The target was a DUF4248 domain-containing protein from Bacteroides, possibly one domain of a longer chain. The site was a largely helical surface and its adjoining loops, where hydrophobic side chains sat alongside acidic ones. The binder was a 126-residue nanobody.

Target sequence: MTSDVFRTSLRNIDTCRPASGIARHPAARQLENRSYGFKELAVLYFPNIAPASASIRLKAWIKDSPELLQALDETHYHLTARVLTPRQKDLIAVAFGSPF

Starting nanobody: QVQLVESGGGLVQAGGSLRLSCAASGRTSSINTVGWYRQAPGKQRELVAAIGQLGRTGYGDFVKGRFTISRGNAKNTVYLQMNSLSVEDTAVYYCAAPTGILPPGDWPGADEFDYWGQGTQVTVSS

Computed backbone of the complex, before any changes:
């Protein structure tokens, strides 16, 4: 079992941070229990950049998340996937929080 | 809303052990990370340990393998096992949960946690 050393490192101030916590939409907004396009989900996490850039960034986040990659691998996920099953979408949201 | 309640604090001799518990209630499905923070008198609050929903853990540098964070079977309880305690570990220990998006690779700073417990005192006597 590997423990991460805490990073008290700087947050990336220059990167586009996903919207968080405050409803930009009705307060009860949640991800739906259905398949999502990968780009469709990525735009929810990174609403202020181009969709292609959002996809690239979400893929980078997944690559940097070993526990998430392991869980996704058990669902036969591939980094080139264009569509996420409801289970795969849920795993991403468990790892990174709700985009809403 | 989420409510967090700590327990398990108390007085312990140096070299001893304590196990802290953090029970979460309310909208717990929105909690993806739980952290333990501590604050000693005259010091700033510092991150002790954190655990994500998929089991990723992280520890402050001062922990040096002495503490272990884990989740209970129901996943709405988080434990901090503290071994080899020293006087420098004397502090109020808080559990906390962030809201919103958590990027990979970074653990949130104290200012990114919106839900805090009331705190539990840990006192280590020499």
């Amino acid at each position: 079992m590997t423990s991460d050393v805490f990073r008290t490192s700087l947050r990336n101030i220059d990167t586009c941070r996903p919207a968080s916590g405050i409803a930009r939409h009705p307060a009860a907004r949640q991800l739906e229990n259905r398949s999502y396009g990968f780009k469709e989900l990525a735009v929810l996490y990174f609403p202020n950049i181009a969709p292609a850039s959002a996809s690239i960034r979400l893929k980078a986040w997944i690559k940097d998340s070993p526990e998430l990659l392991q869980a996704l691998d058990e669902t036969h996920y591939h980094l080139t996937a264009r569509v996420l099953t409801p289970r795969q979408k849920d795993l991403i949201a468990v790892a990174f929080g709700s985009p809403f | 809303q989420v409510q967090l309640v700590e327990s398990g604090g108390g007085l312990v001799q140096a070299g001893g052990s304590l196990r802290l518990s953090c029970a979460a209630s309310g909208r717990t499905s929105s909690i993806n990370t739980v952290g333990w923070y501590r604050q000693a008198p005259g010091k700033q609050r510092e991150l002790v340990a954190a655990i994500g929903q998929l089991g990723r853990t992280g520890y402050g540098d001062f922990v040096k393998g002495r503490f272990t964070i884990s989740r209970g079977n129901a996943k709405n309880t988080v434990y901090l096992q503290m071994n080899s305690l020293s006087v420098e570990d004397t502090a109020v220990y808080y559990c906390a949960a962030p809201t919103g998006i958590l990027p990979p690779g970074d653990w949130p700073g104290a200012d990114e946690f919106d839900y805090w417990g009331q705190g539990t005192q840990v006192t280590v006597s020499s």

Nothing here was measured: every structure was predicted, and every effect on binding was a computational judgment of the modelled interface. Residues are numbered sequentially along each chain, without an antibody numbering scheme. Each mutant was built from, and compared with, the best design so far, called the parent.

## Mutant 1: L54R

Introducing L54R brought a steep decline in predicted binding. In the parent, Leu54 of the nanobody's CDR2 loop nestled against target residues Glu67, Leu68, Val94 and Ala95. With arginine there, the nanobody could not be placed reliably on the target.

A positive charge might look like a good partner for Glu67, but the rest of that patch was nonpolar. The long, charged side chain probably could not reproduce leucine's fit. The parent was kept.

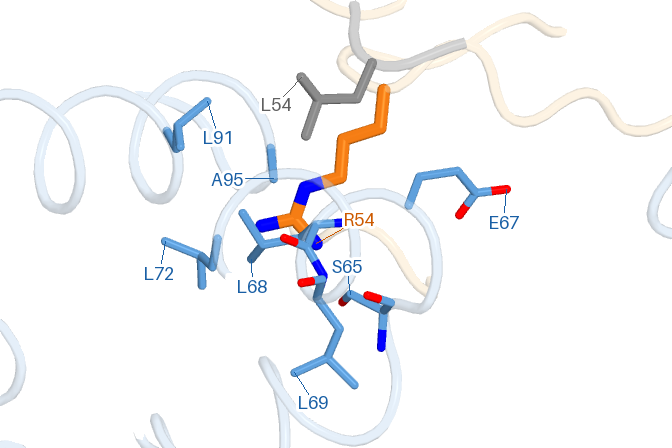
L54R laid onto the parent's pose, with the old side chain in gray, the new one in orange, and target residues including Glu67, Leu68, Leu91 and Ala95 in blue. Throughout, dashed lines are the polar contacts of just the one model drawn; the text counts only contacts that most of the models share.

## Mutant 2: T57A

T57A was predicted to be strongly affinity-reducing. Thr57, in CDR2, had formed a backbone-to-backbone hydrogen bond with the target's Asp4, and the mutant gave no dependable model of the complex.

Alanine has the same backbone groups, so that contact alone did not explain the loss. Threonine's branched side chain favors an extended backbone and may have helped hold this stretch in shape. The substitution was dropped.

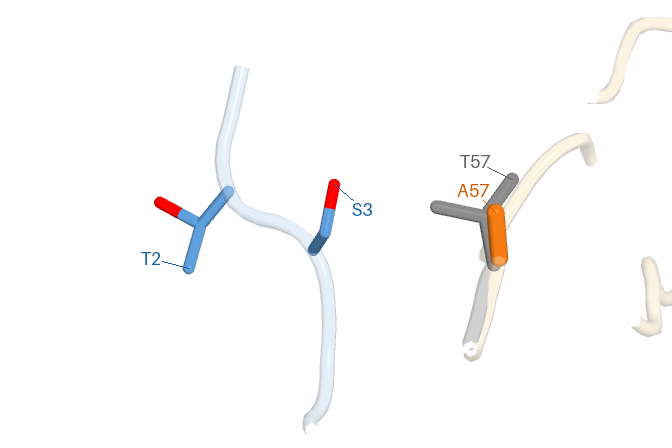
T57A overlaid on the parent's pose, beside target residues Thr2 and Ser3.

## Mutant 3: D106L+G109D

The modelled interface for D106L+G109D was far worse than the parent's. Neither Asp106 nor Gly109, both in CDR3, had a consistent contact with the target, yet the mutant had no convincing bound arrangement.

The contacts offered no explanation. Trading a charge for a greasy side chain, or giving up a flexible glycine, could have altered the loop's shape, but the two effects could not be separated. Neither substitution was kept.

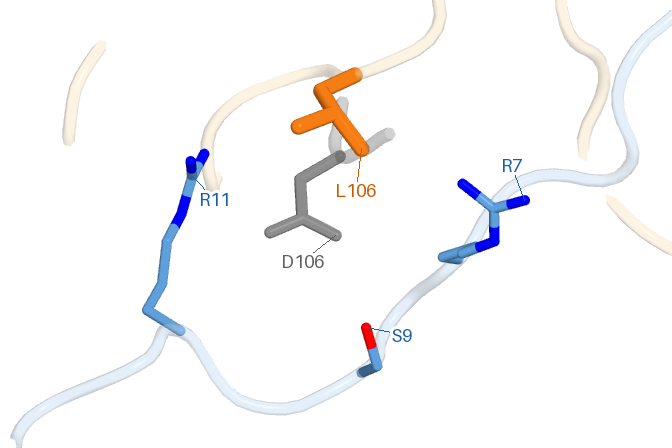
D106L placed on the parent's pose, with target residues Arg7, Ser9 and Arg11.

## Mutant 4: L54D

Once the binder acquired L54D, the complex was expected to be much less stable. Leucine's packing against the target's Glu67, Leu68, Val94 and Ala95 gave way to a complex too uncertain to interpret.

Aspartate is short, costly to bury and liable to repel Glu67. Since both charges had now fared badly here, the likelier common cause was the loss of leucine's close nonpolar fit. Leu54 stayed.

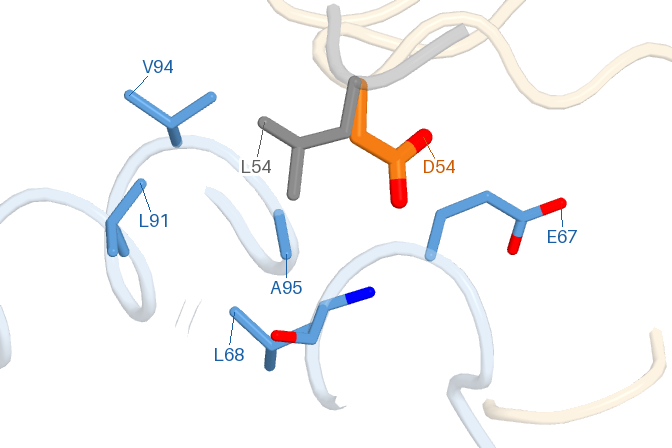
L54D on the parent's pose, among target residues Glu67, Leu68, Leu91, Val94 and Ala95.

## Mutant 5: Q53F+G100N

Predicted binding strength for Q53F+G100N was far lower than for the parent. Gln53 in CDR2 had rested against the target's Val94, while Gly100 in CDR3 only grazed its Phe96, Gly97 and Ser98. The mutant's position on the target was unresolved.

Both substitutions added bulk beside the same short stretch of the target, so crowding was plausible, although neither could be singled out. The pair was set aside.

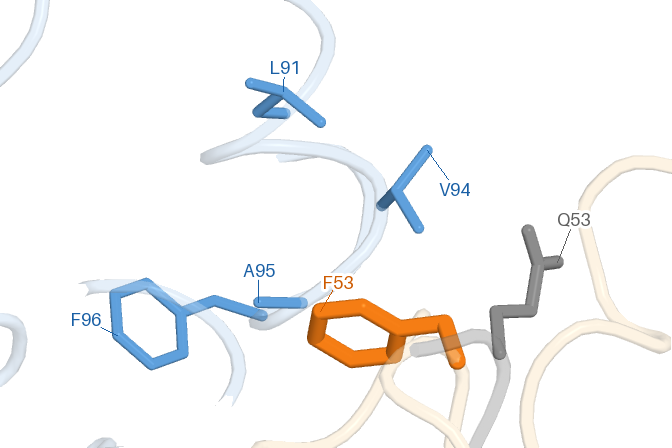
Q53F superimposed on the parent's pose, near target residues Leu91, Val94, Ala95 and Phe96.

## Mutant 6: G58F+G105S

Putting in G58F+G105S produced a sharp fall in predicted binding. Gly58 in CDR2 had lightly brushed the target's Asp4 and Phe6, and Gly105 in CDR3 had no regular partner. No trustworthy complex emerged for the mutant.

An aromatic ring near Phe6 could in principle add packing, but glycine often occupies places with no room for a side chain, or bends in ways other residues resist. Either replacement might have been responsible, and both glycines were retained.

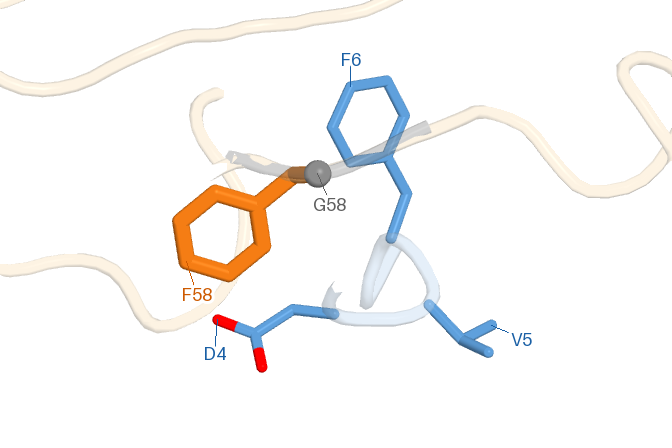
G58F laid onto the parent's pose, next to target residues Asp4, Val5 and Phe6.

## Mutant 7: Q53R

The computational call on Q53R was strongly affinity-reducing. The nanobody's Gln53 had leaned on the target's Val94, whereas the arginine version found no well-defined way to bind.

This time position 53 changed alone, showing that it was sensitive in itself. Valine offers nothing to offset a charge, and arginine may simply have fitted the space less well than the shorter, neutral glutamine. The parent stood.

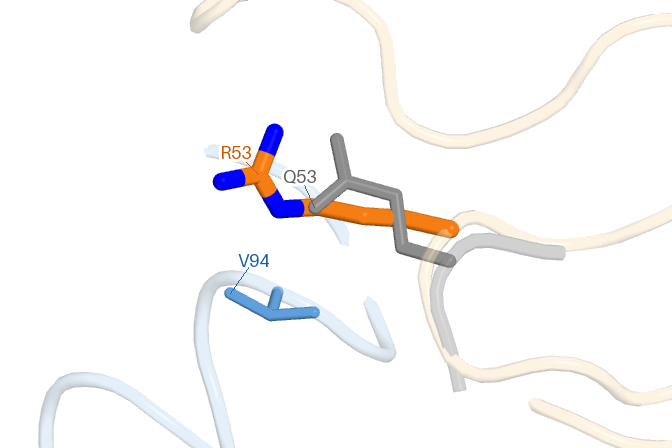
Q53R overlaid on the parent's pose, with target residue Val94.

## Mutant 8: Q53I

With Q53I, the computed interface came out far poorer than the parent's. The contact between the binder's Gln53 and the target's Val94 could not be followed into the mutant, whose placement was unreliable.

Isoleucine would seem a natural neighbor for valine, so hydrophobic matching did not account for this result. Together with the arginine mutant, it suggested that glutamine's particular shape or its amide group mattered. Gln53 was kept.

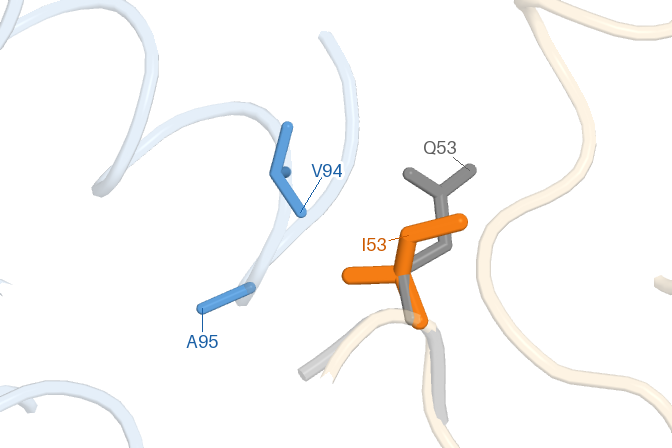
Q53I on the parent's pose, beside target residues Val94 and Ala95.

## Mutant 9: G58R+G100N

A binder carrying G58R+G100N was predicted to form a much less stable complex. In the parent, Gly58 had skimmed the target's Asp4 and Phe6, and Gly100 its Phe96, Gly97 and Ser98. The mutant had no credible binding geometry.

Each glycine had now been replaced in two unfavorable pairs. That hinted at a need for small or flexible residues, but neither had been changed alone. The starting design remained the parent.

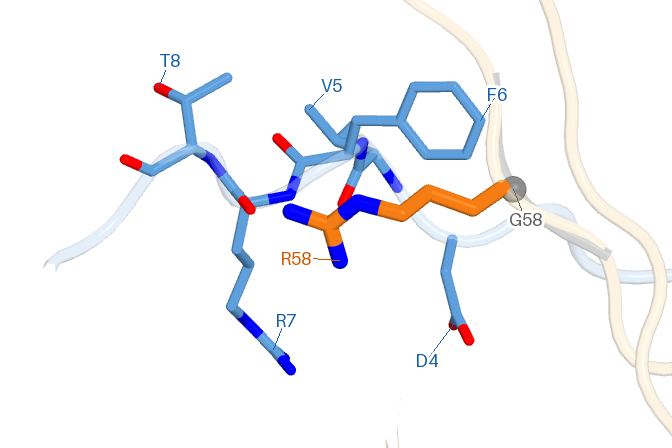
G58R placed on the parent's pose, along target residues Asp4 through Thr8.

## Mutant 10: P98S+D106E

Modelled binding strength for P98S+D106E was higher than for the parent. Position 98 in CDR3 made no lasting target contact as either proline or serine. Further along the loop, Asp106 had also lacked a steady partner, while Glu106 just reached the target's Arg17. The nanobody shifted on the target as well.

Glutamate's extra length may have brought its charge nearer the arginine, and removing proline may have let CDR3 settle differently. So faint a contact could not establish which substitution helped. Both were carried into the new parent.

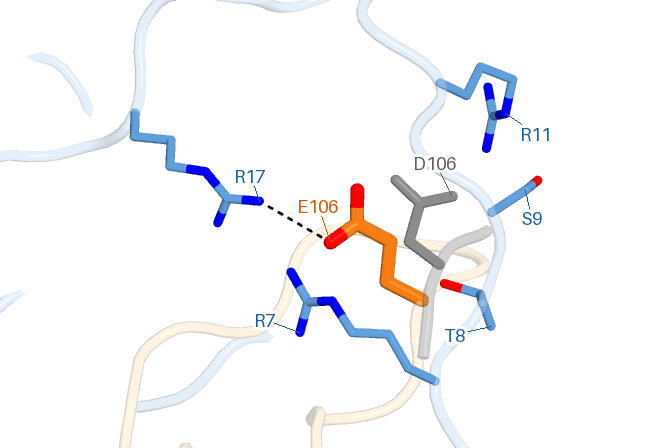
D106E with target residues Arg7, Thr8, Ser9, Arg11 and Arg17.

## Mutant 11: R27T+P103E

Adding R27T+P103E led to a large drop in predicted binding. Arg27 in CDR1 had made only glancing contact with the target's Ala28 and Gln30, while Pro103 in CDR3 lay against its Trp61. The mutant could not be positioned with any certainty.

Proline stiffens a loop and sits well on an aromatic ring, and a flexible, charged glutamate is a poor substitute on both counts. That made P103E the more obvious suspect, though R27T could not be cleared. Neither went forward.

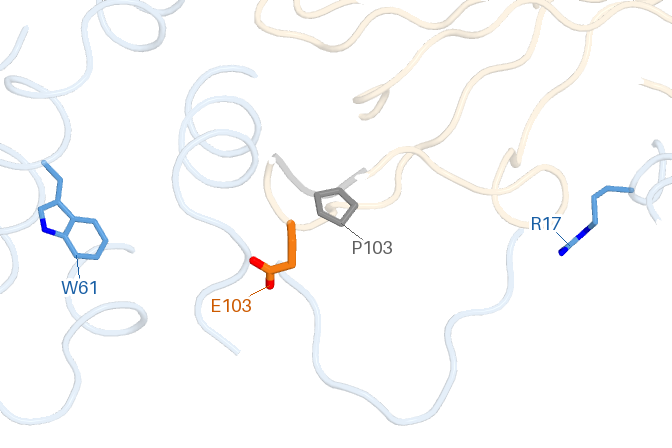
P103E near target residues Arg17 and Trp61.

## Mutant 12: L54I

L54I was classed as strongly affinity-reducing in the prediction. Where the binder's Leu54 had fitted against the target's Glu67, Leu68, Val94 and Ala95, isoleucine yielded no reliable complex.

These side chains have the same size and similar hydrophobicity, but isoleucine branches closer to the backbone. The position therefore appeared to depend on shape as well as nonpolar character. The parent was unchanged.

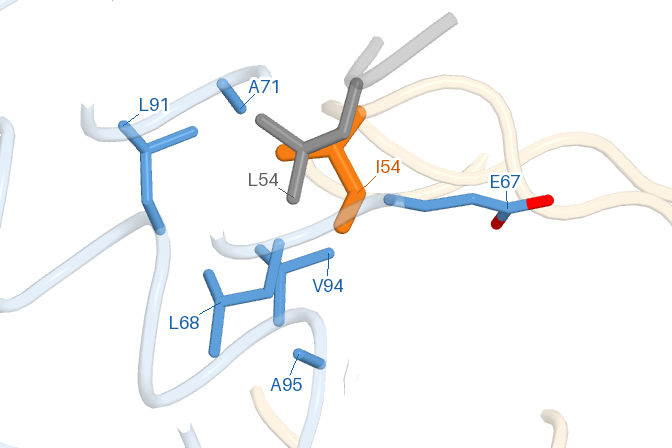
L54I among target residues including Glu67, Leu68, Val94 and Ala95.

## Mutant 13: L102I+E106G

The predicted interface for L102I+E106G ranked far below the parent's. In CDR3, the backbone of Leu102 had hydrogen-bonded to that of the target's Phe96, and Glu106 had been in marginal contact with its Arg17. The mutant's binding mode was unclear.

Glycine removed a charge and probably loosened the loop, while isoleucine might have disturbed the geometry around the hydrogen bond. Their contributions could not be told apart, and both were discarded.

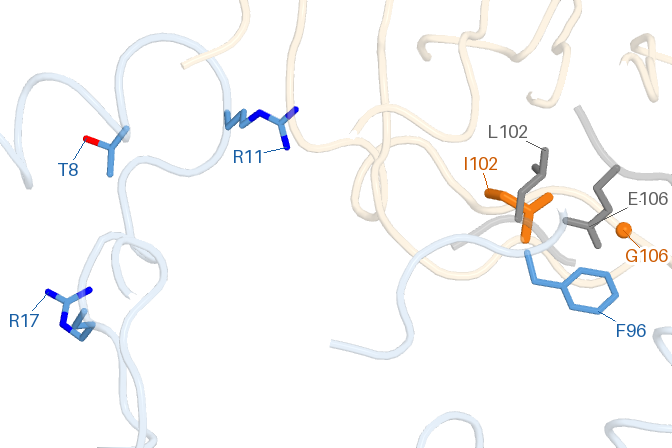
L102I+E106G with target residues Thr8, Arg11, Arg17 and Phe96.

## Mutant 14: L54M

With L54M in the binder, the complex was computed to be much less stable. Methionine gave no well-supported arrangement to replace leucine's contacts with the target's Glu67, Leu68, Val94 and Ala95.

Methionine is hydrophobic and adaptable, but it lacks leucine's forked tip and has more freedom to lose on binding. Charged and nonpolar replacements alike pointed to a spot that suited leucine's exact outline, and Leu54 was retained.

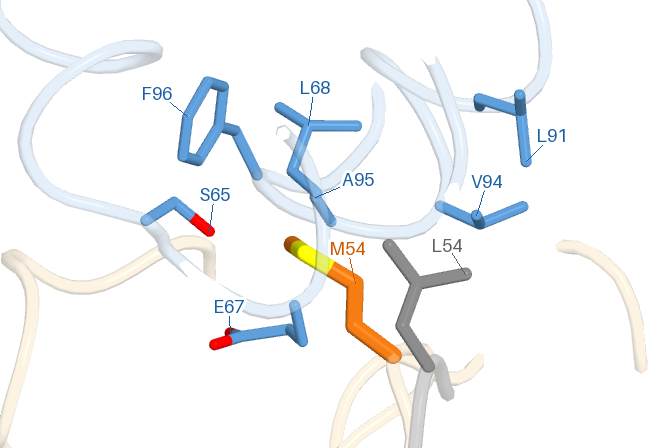
L54M laid onto the parent's pose, with target residues including Glu67, Leu68, Val94 and Ala95.

## Mutant 15: L102V

Predicted binding for L102V was stronger than for the parent. Val102 in CDR3 preserved the backbone hydrogen bond that leucine had made with the target's Phe96. The nanobody's position shifted, and Asn32 in CDR1 gained a contact with the target's Gly97.

The smaller side chain may have let the loops seat more comfortably. Isoleucine shares valine's branching but is bulkier, and it had been tried only alongside E106G, so it was no clean comparison. L102V became part of the parent.

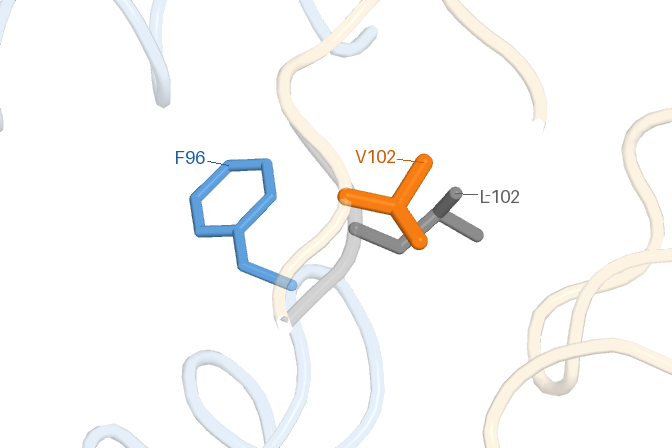
L102V beside target residue Phe96.

## Mutant 16: R56H

Introducing R56H caused a severe decline in predicted binding. In the parent, Arg56 of CDR2 lay against the target's Glu67 and formed a salt bridge with it. The histidine mutant had no dependable placement.

Histidine is shorter and mostly uncharged at neutral pH, so it probably lacked both the reach and the charge for that pairing. Arg56 stayed.

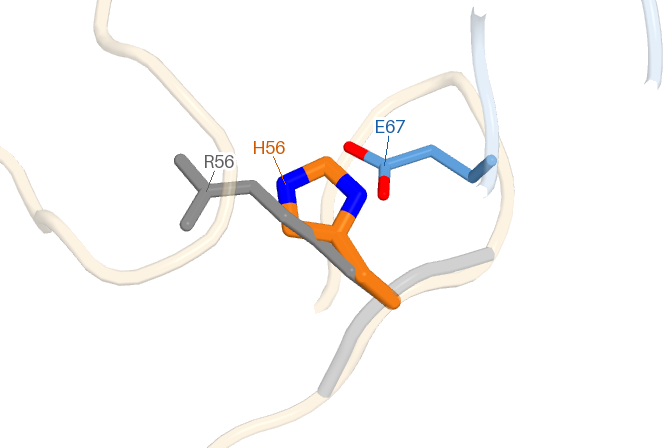
R56H next to target residue Glu67.

## The best design and what the target favored

The best design overall carried P98S+D106E+L102V, and its predicted binding ranked far above that of the starting nanobody.

Final sequence: QVQLVESGGGLVQAGGSLRLSCAASGRTSSINTVGWYRQAPGKQRELVAAIGQLGRTGYGDFVKGRFTISRGNAKNTVYLQMNSLSVEDTAVYYCAASTGIVPPGEWPGADEFDYWGQGTQVTVSS

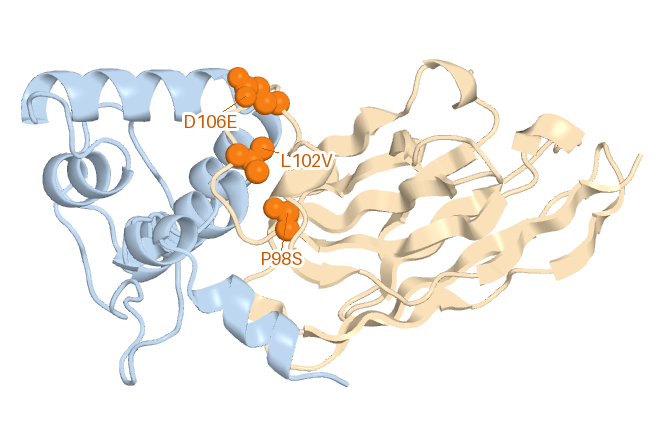
The whole final complex, with the target in pale blue, the binder in pale orange and the side chains that differ from the start as orange spheres.

This complex was modelled with confidence, and CDR2 and CDR3 carried most of the interface. The starting design's contacts with the target's Ser3, Asp4 and Phe6 were no longer among the main ones, and Arg56 had switched its salt bridge from the target's Asp4 to Glu67.

In CDR2, the predictions favored leucine specifically at position 54, against the target's Glu67, Leu68, Val94 and Ala95. They also favored glutamine at 53 beside Val94, and a long, positive side chain at 56 for Glu67.

In CDR3, they favored nonpolar side chains on an aromatic-rich surface. Ile101, which was never varied, met the target's Tyr45, Trp61 and Pro99. The binder's Pro103 and Pro104 both lay on Trp61, with Pro104 also reaching the target's Asp64, Ser65 and Phe96. A compact valine was preferred at 102, where the backbone bonded to Phe96, and it came with CDR1's Asn32 resting on the target's Gly97. The binder's Ser98 and Glu106 were favored as a pair.

The predictions argued against replacing the nanobody's Leu54, even conservatively, and against changing Gln53, Arg56 or Thr57. Evidence from paired substitutions alone also advised caution with Pro103 and the glycines of CDR2 and CDR3. What they favored was modest adjustment of CDR3 that left the main packing side chains in place.